The target is an MD-2-related lipid-recognition domain-containing protein from the nematode Bursaphelenchus. The site considered here combines a largely polar stretch of strands with loops and helices that present aromatic side chains, aliphatic side chains and lysines.

Target sequence: MKLFLLCFLATVSAFPQNVIDDVHVLEDCAFPNNTDTKFHTYNCDDNVQIQVIDAVVLNRDTQQEIYPVDVKVPLLIKLRSKNNGDPITSNKVDVELAEFSKSWVTRKCQWNSVPTFGLLKNIDGCEFAKNCPLQSGDLDLLLPLDLSKYSKILKFLTGNKAYQLKIVMKDDKNENRPISCVMAQLKFSS

The starting design was a helical minibinder of 65 residues: QTEFERQLERLTEKFENELRFLEDARARADPGNDEDLAIIEEAFEMLYEEFMAKLEALIAAHAAQ

The predicted pose of the binder on its target:
Amino acid sequence: MKLFLLCFLATVSAFPQNVIDDVHVLEDCAFPNNTDTKFHTYNCDDNVQIQVIDAVVLNRDTQQEIYPVDVKVPLLIKLRSKNNGDPITSNKVDVELAEFSKSWVTRKCQWNSVPTFGLLKNIDGCEFAKNCPLQSGDLDLLLPLDLSKYSKILKFLTGNKAYQLKIVMKDDKNENRPISCVMAQLKFSS
Amino acid sequence: QTEFERQLERLTEKFENELRFLEDARARADPGNDEDLAIIEEAFEMLYEEFMAKLEALIAAHAAQ
Repeated sequence: MKLFLLCFLATVSAFPQNVIDDVHVLEDCAFPNNTDTKFHTYNCDDNVQIQVIDAVVLNRDTQQEIYPVDVKVPLLIKLRSKNNGDPITSNKVDVELAEFSKSWVTRKCQWNSVPTFGLLKNIDGCEFAKNCPLQSGDLDLLLPLDLSKYSKILKFLTGNKAYQLKIVMKDDKNENRPISCVMAQLKFSS
Repeated sequence: QTEFERQLERLTEKFENELRFLEDARARADPGNDEDLAIIEEAFEMLYEEFMAKLEALIAAHAAQ
């Protein structure tokens, strides 16, 4: 059992030196999928109604493509997509964040979860993206990323690691049925 | 391996990786920047609270099988 009962009795600032050794900085992982130079995306579920054809990260104000991604800039992810089903009148969005780093357990480079504390769950997709209804056929999904609520935590992200956003859209009028799953892998500016 | 054991492993691995992220952030933080250090310490407290809540829910769901 790797979880120690003692961890929930003490603050992190009081942890012994061997905990510090366990979290000491590992060697950097290579950037996967050419994310050192370009934004990489793919669909993570082939059985959902909305499929993404391509994606780009824009400065929301200038509409110019931006890469590496600067978390201090108002960002817009533009997903050129196709809705292969009926219009969707309402949706919720879940976003998960991971970094590509060495696992403490496996010692291999892999995608490791980054805390977002559940605040990127059940985001109102109509308010968030202002794309409702999601019409059948060709569809541009405009996803403004508002990381300002976590900007102080996110400034500890580094430009020497790749990061991944998993973006899932759900039809909240149909038992939260998943309607889109997009993996977006990227590099942040330092 | 049971489904409960798989779920517990995934939850524990997620927690350990998120702890490592926060420890790395603390190690890089300016030790003179009290505001940033306080934000990081609050983040640790939130992470432990979230983990304990999810662990209790997982145990309760298993007990209700």

In the starting model, binder helix 1 lay along target residues 110 to 115, while helix 2 faced target Phe117, Lys152, Lys155 and Phe156. All structures and effects on binding described here were computed, not measured. Each mutant was made by editing the binder in the best design so far and was compared with that design.

## Mutant 1: position 43

Changing alanine 43 to isoleucine, in helix 2, was predicted to be deleterious. The alanine had rested against target Phe117, and isoleucine reached Phe156 as well. However, the binder shifted: its Asn17 and Leu19 gained contacts around target Trp104, while its Glu18 lost a hydrogen bond to target Ser113 and nearby packing. The rigid, branched side chain may have fitted only at the expense of helix 1.

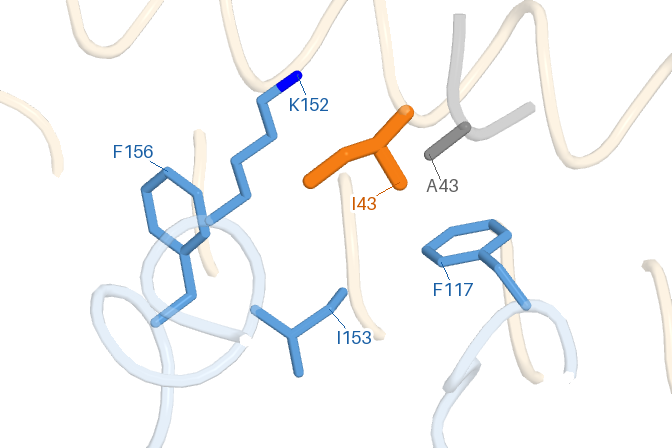
Alanine 43 to isoleucine, with the old side chain gray, the new one orange, and target Phe117, Lys152, Ile153 and Phe156 blue. Throughout, dashed lines are the polar contacts of just the one model drawn; the discussion ignores those that don't recur across predictions.

## Mutant 2: position 46

The edit of methionine 46 to tryptophan, also in helix 2, was predicted to be neutral. Tryptophan kept the contact with target Phe117 and added Pro115, but in the shifted pose binder Glu18 lost its own contact with that proline. Gains and losses along helix 1 apparently balanced, and the edit was not kept.

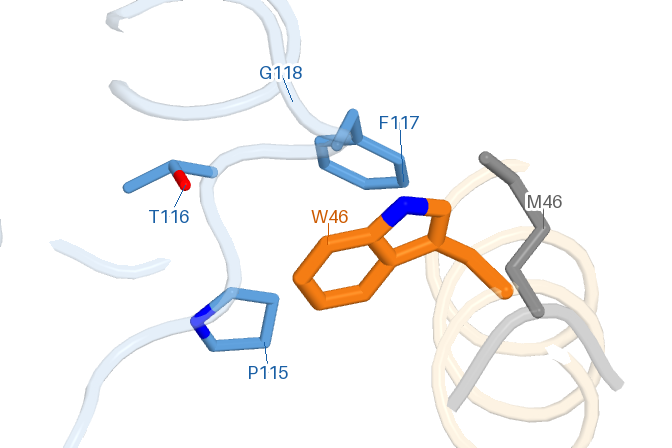
Methionine 46 to tryptophan, beside target Pro115, Thr116, Phe117 and Gly118.

## Mutant 3: position 18

Changing glutamate 18 to tryptophan, in helix 1, gave a large predicted loss. Both residues hydrogen-bonded to target Ser113 and lay against Ser113, Val114 and Pro115, so the local contacts do not explain it. The bulky ring may have displaced the helix, since binder Asn17 lost its packing against target Asn112 and binder Leu22 left target Pro115.

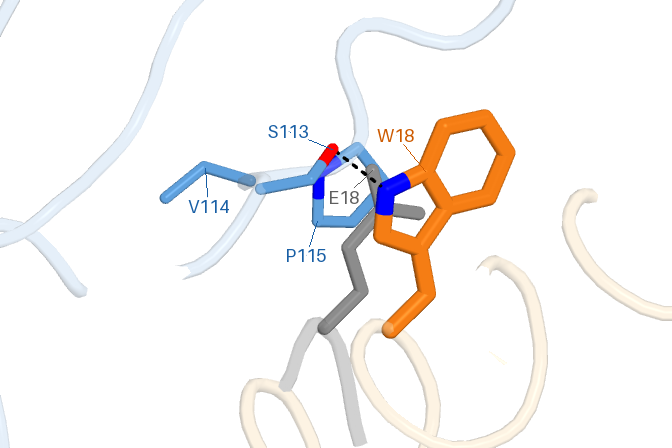
Glutamate 18 to tryptophan, with target Ser113, Val114 and Pro115.

## Mutant 4: positions 21 and 36

Phenylalanine 21 to alanine was combined with aspartate 36 to glutamate, and the predicted effect was strongly negative. In helix 1, Phe21 had covered the hydrophobic target residues Val114, Pro115 and Leu157. In helix 2, Asp36 had formed a salt bridge with target Lys155. The mutant could not be placed reliably on the target. Removing the ring seems the likelier cause, because glutamate preserves the charge, but neither edit was tested alone.

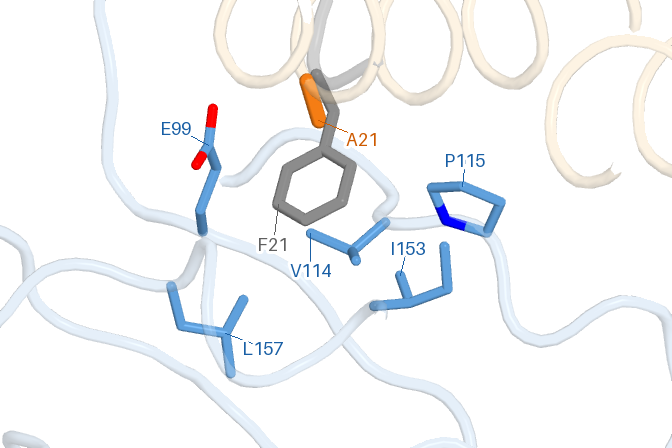
Phenylalanine 21 to alanine, superimposed on the earlier pose, with target Glu99, Val114, Pro115, Ile153 and Leu157.

## Mutant 5: positions 16 and 18

Together, glutamate 16 to glutamine and glutamate 18 to phenylalanine were expected to reduce affinity. On helix 1, Glu16 had only grazed target Trp104 and Val105, and glutamine found no consistent partner. Phe18 still covered target residues 113 to 115, but its ring could not supply the hydrogen bond to Ser113, and binder Phe21 slipped off target Leu157. Taken with mutant 3, this suggests that position 18 accommodates aromatic rings poorly, although the other edit may have contributed.

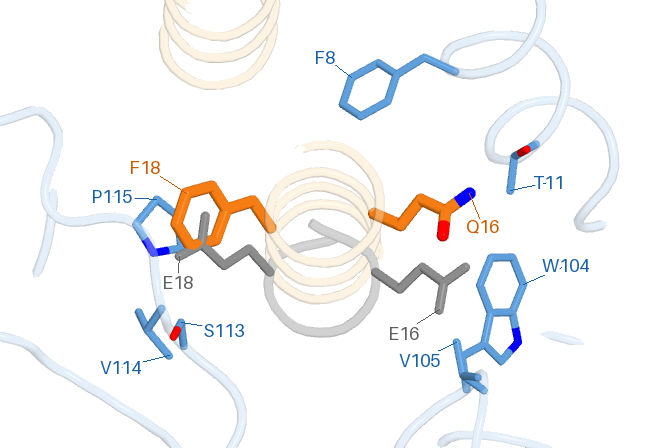
Glutamate 16 to glutamine and glutamate 18 to phenylalanine, with target residues including Trp104, Val105, Ser113 and Pro115.

## Mutant 6: position 36

Changing aspartate 36 to methionine left predicted binding about the same. The salt bridge to target Lys155 gave way to packing against Phe156, and as the binder moved, its Arg28 lost a hydrogen bond to the Phe156 backbone. Nonpolar contact may have compensated for the lost polar interactions. The starting design remained the best design so far.

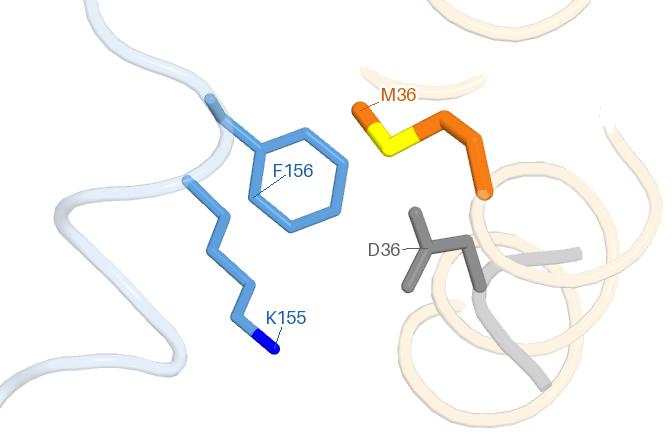
Aspartate 36 to methionine, near target Lys155 and Phe156.

## Mutant 7: positions 18 and 43

Together, glutamate 18 to glutamine and alanine 43 to methionine were expected to enhance affinity. Gln18 preserved the hydrogen bond to target Ser113 with a similar shape and no charge. Met43 spanned target Phe117 and Phe156, and a shift brought binder Tyr48 against target Leu9. Isoleucine had reached the same phenylalanines in mutant 1, so touching them was not sufficient in itself. Flexible methionine may fit there more easily, but its contribution cannot be separated from that of Gln18. Both edits were carried forward.

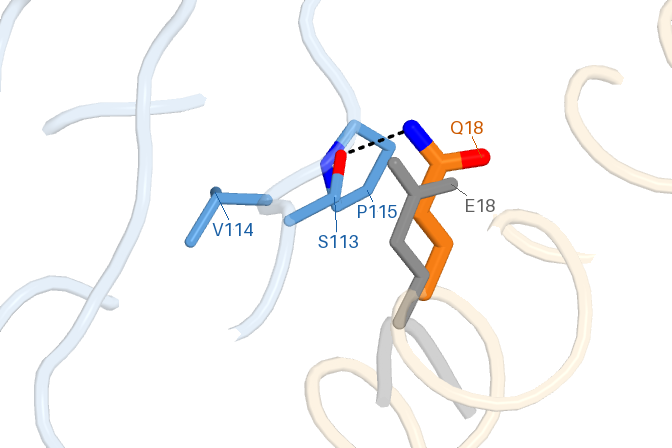
Glutamate 18 to glutamine, alongside target Ser113, Val114 and Pro115.

## Mutant 8: position 47

The edit of leucine 47 to glycine, in helix 2, was predicted to be strongly deleterious. Leucine had packed against target Phe117, which glycine hardly reached. Binder Gln18 also lost packing with target Ser113, as did binder Tyr48 with target Leu9. Glycine removes hydrophobic surface and tends to destabilize helices, and either effect could have mattered.

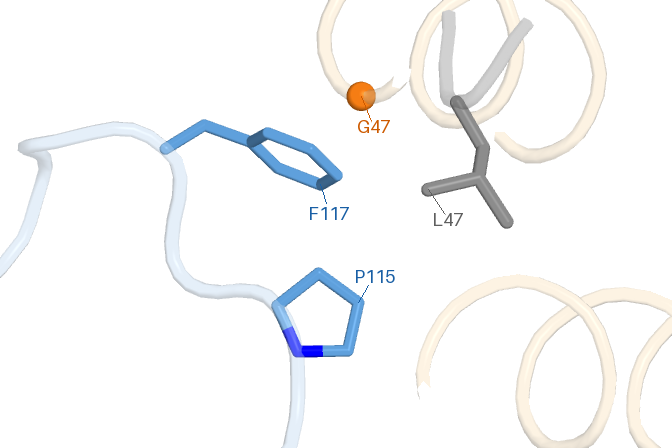
Leucine 47 to glycine, with target Pro115 and Phe117.

## Mutant 9: position 20

Changing arginine 20 to glutamine, in helix 1, produced a predicted gain. In the best design so far, arginine had touched target Val23 and Trp104, hydrogen-bonded to the Val23 backbone and formed a salt bridge with Glu27. Glutamine instead bonded to the backbone of target Lys102 and Trp104 and lay against Ser103 and Trp104. Binder Glu23 also met that tryptophan. An amide can both donate and accept hydrogen bonds, which probably suited this stretch of backbone. The edit was kept.

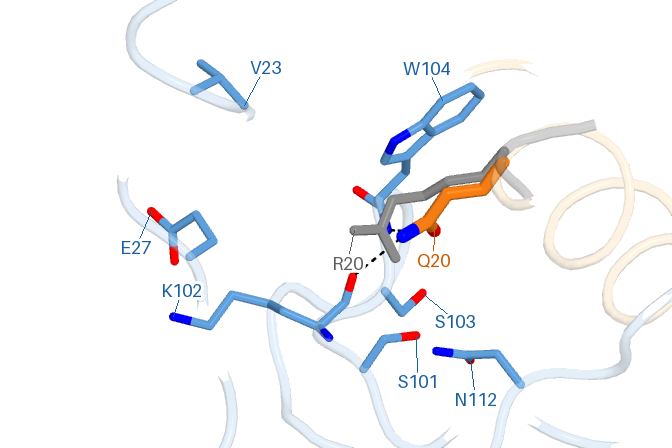
Arginine 20 to glutamine, among target residues including Val23, Glu27, Lys102, Ser103 and Trp104.

## Mutant 10: position 24

For aspartate 24 to valine, in helix 1, the predicted effect was negligible. Aspartate had sat near the similarly charged target Glu99, whereas valine touched target Val23 and Trp104. Binder Arg28 meanwhile lost contact with target Thr158. The charge repulsion may have been weak, or its relief offset elsewhere. Asp24 was retained.

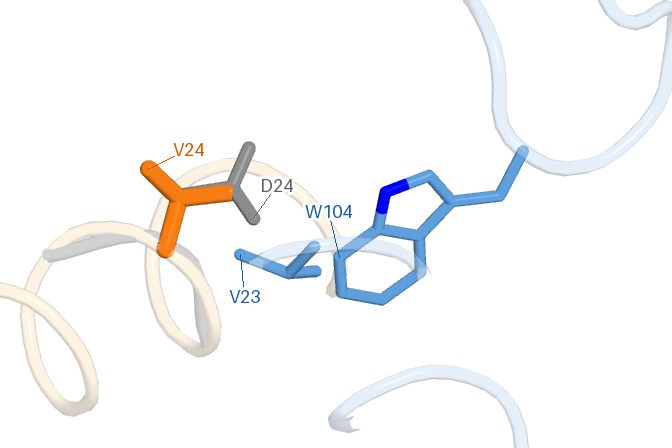
Aspartate 24 to valine, with the old binder superimposed on the new pose near target Val23 and Trp104.

## Mutant 11: position 17

Changing asparagine 17 to phenylalanine, in helix 1, was expected to hurt binding. The ring kept asparagine's contact with target Asn112 and added Ser103, while binder Glu16 left target Val105. Both of the ring's partners are polar, so it may have covered groups to which it could offer no hydrogen bond.

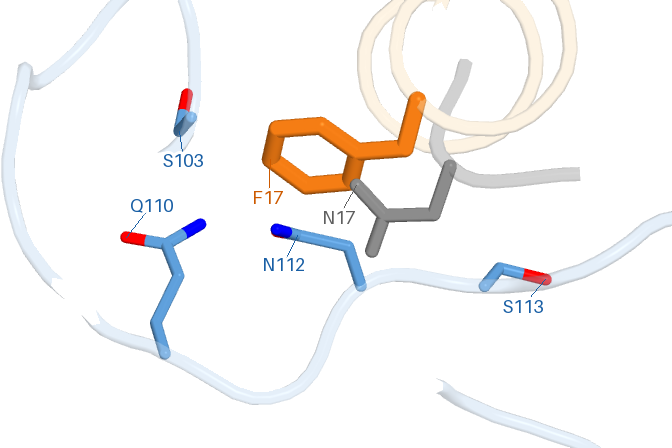
Asparagine 17 to phenylalanine, with target Ser103, Gln110, Asn112 and Ser113.

## Mutant 12: position 17

Changing asparagine 17 to glutamine was predicted to be beneficial. Longer by one methylene group, glutamine still touched target Asn112 but also reached Ser113 and hydrogen-bonded to its backbone. Binder Phe21 gained contact with target Glu99, and binder Ile39 with target Lys155. The contrast with phenylalanine suggests that added reach was useful when it ended in a polar group. Gln17 joined the best design so far.

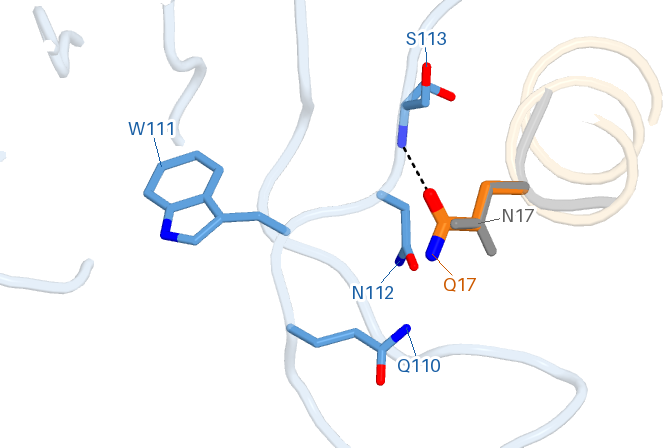
Asparagine 17 to glutamine, with the old binder overlaid on the new pose beside target Gln110, Trp111, Asn112 and Ser113.

## Mutant 13: position 39

The edit of isoleucine 39 to methionine, in helix 2, was predicted to be neutral. Each side chain lay against target Lys152, Lys155 and Phe156. Lysine has a long hydrocarbon stem, so this surface could plausibly accept either nonpolar shape. Isoleucine stayed.

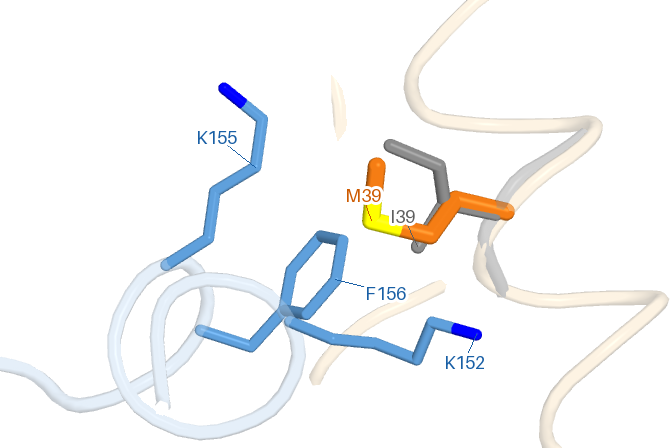
Isoleucine 39 to methionine, with the old binder placed on the new pose by target Lys152, Lys155 and Phe156.

## Mutant 14: position 18

Changing glutamine 18 to asparagine was expected neither to help nor to hurt. The shorter amide lost contact with target Val114 but kept the Ser113 hydrogen bond and the packing with Ser113 and Pro115. A modestly sized polar group seemed to matter more than exact length, and glutamine was retained.

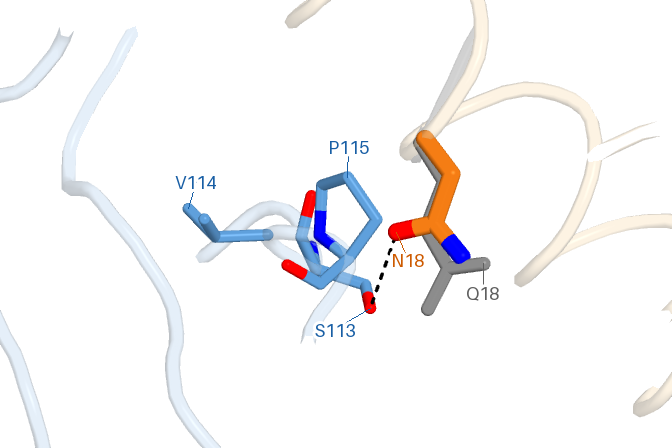
Glutamine 18 to asparagine, next to target Ser113, Val114 and Pro115.

## Mutant 15: position 40

With isoleucine 40 to leucine, in helix 2, predicted affinity was essentially unchanged. Both isomers rested on target Phe156, which suggests that the position of the branch mattered little here. The edit was not adopted.

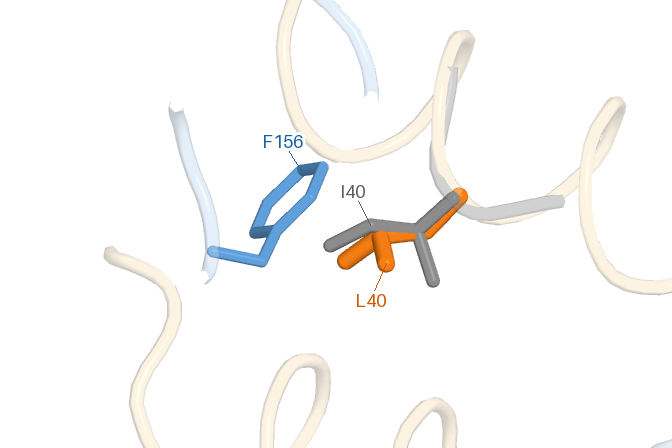
Isoleucine 40 to leucine, with the old binder superimposed on the new pose beside target Phe156.

## Mutant 16: positions 28 and 36

Arginine 28 to histidine was paired with aspartate 36 to methionine, and the predicted effect was negative. From helix 1, Arg28 had hydrogen-bonded to the backbone of target Phe156 and touched Thr158, despite the nearby positive charge of Lys161. Histidine contacted target His24 instead. Met36 touched target Lys155 and Phe156 but could not form the salt bridge. Because that edit had been neutral in mutant 6, losing arginine is the likelier cause, though the earlier test used a different background.

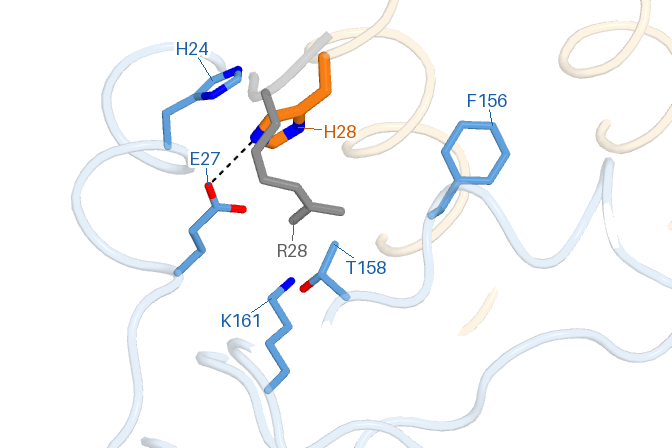
Arginine 28 to histidine, with target His24, Glu27, Phe156, Thr158 and Lys161.

## Mutant 17: position 48

Changing tyrosine 48 to phenylalanine, in helix 2, brought no clear predicted gain or loss. The ring stayed against target Leu9 but no longer reached Val12. The hydroxyl group apparently contributed little, and the edit was not kept.

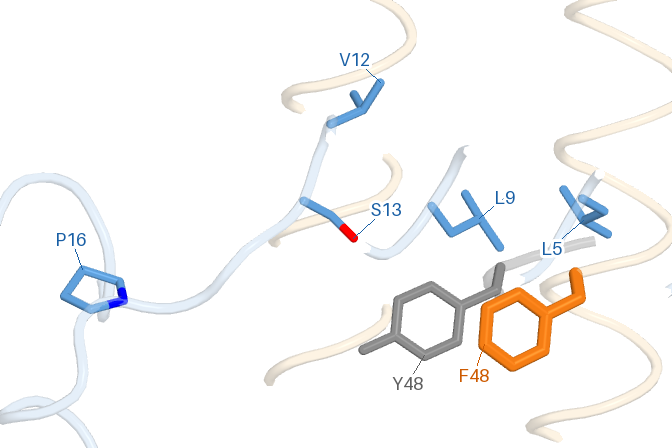
Tyrosine 48 to phenylalanine, near target Leu5, Leu9, Val12, Ser13 and Pro16.

## The resulting design

The best design overall was mutant 12: QTEFERQLERLTEKFEQQLQFLEDARARADPGNDEDLAIIEEMFEMLYEEFMAKLEALIAAHAAQ

It carried asparagine 17 to glutamine, glutamate 18 to glutamine, arginine 20 to glutamine and alanine 43 to methionine. Together these gave a large predicted gain over the starting design, and the interface was modelled with confidence.

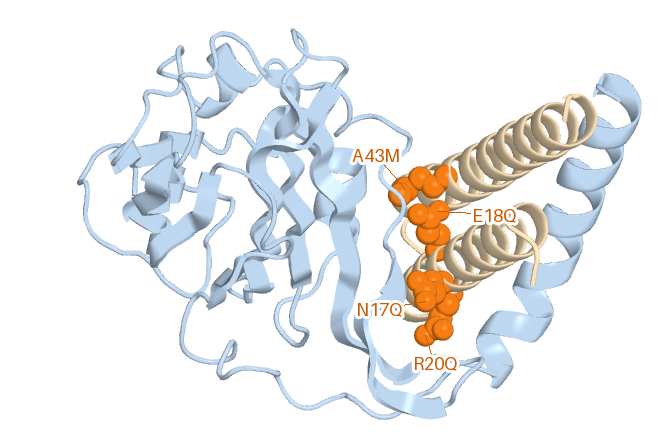
The final complex, with the target pale blue, the binder pale orange and the side chains that differ from the start as orange spheres.

## What the target wants from a binder

Along helix 1, the predictions favor neutral amides facing the target's polar groups: glutamine at 17 for the Ser113 backbone, glutamine at 20 for the Lys102 and Trp104 backbone, and glutamine or asparagine at 18 for Ser113. Beside these, they favor hydrophobic cover. Binder Phe21 meets target Val114, Pro115, Phe156 and Leu157, binder Met43 spans target Phe117 and Phe156, and position 47 prefers leucine to glycine. Binder Arg28 also appears worth keeping for its bond to the target backbone. The evidence for Phe21, Arg28 and Met43 comes from paired edits and is less certain.

Binder positions 24, 36, 39, 40, 46 and 48 each tolerated a single replacement without predicted benefit. The predictions disfavor aromatic rings at 17 and 18, isoleucine at 43, and stripping away the large nonpolar side chain at 47 or, probably, at 21.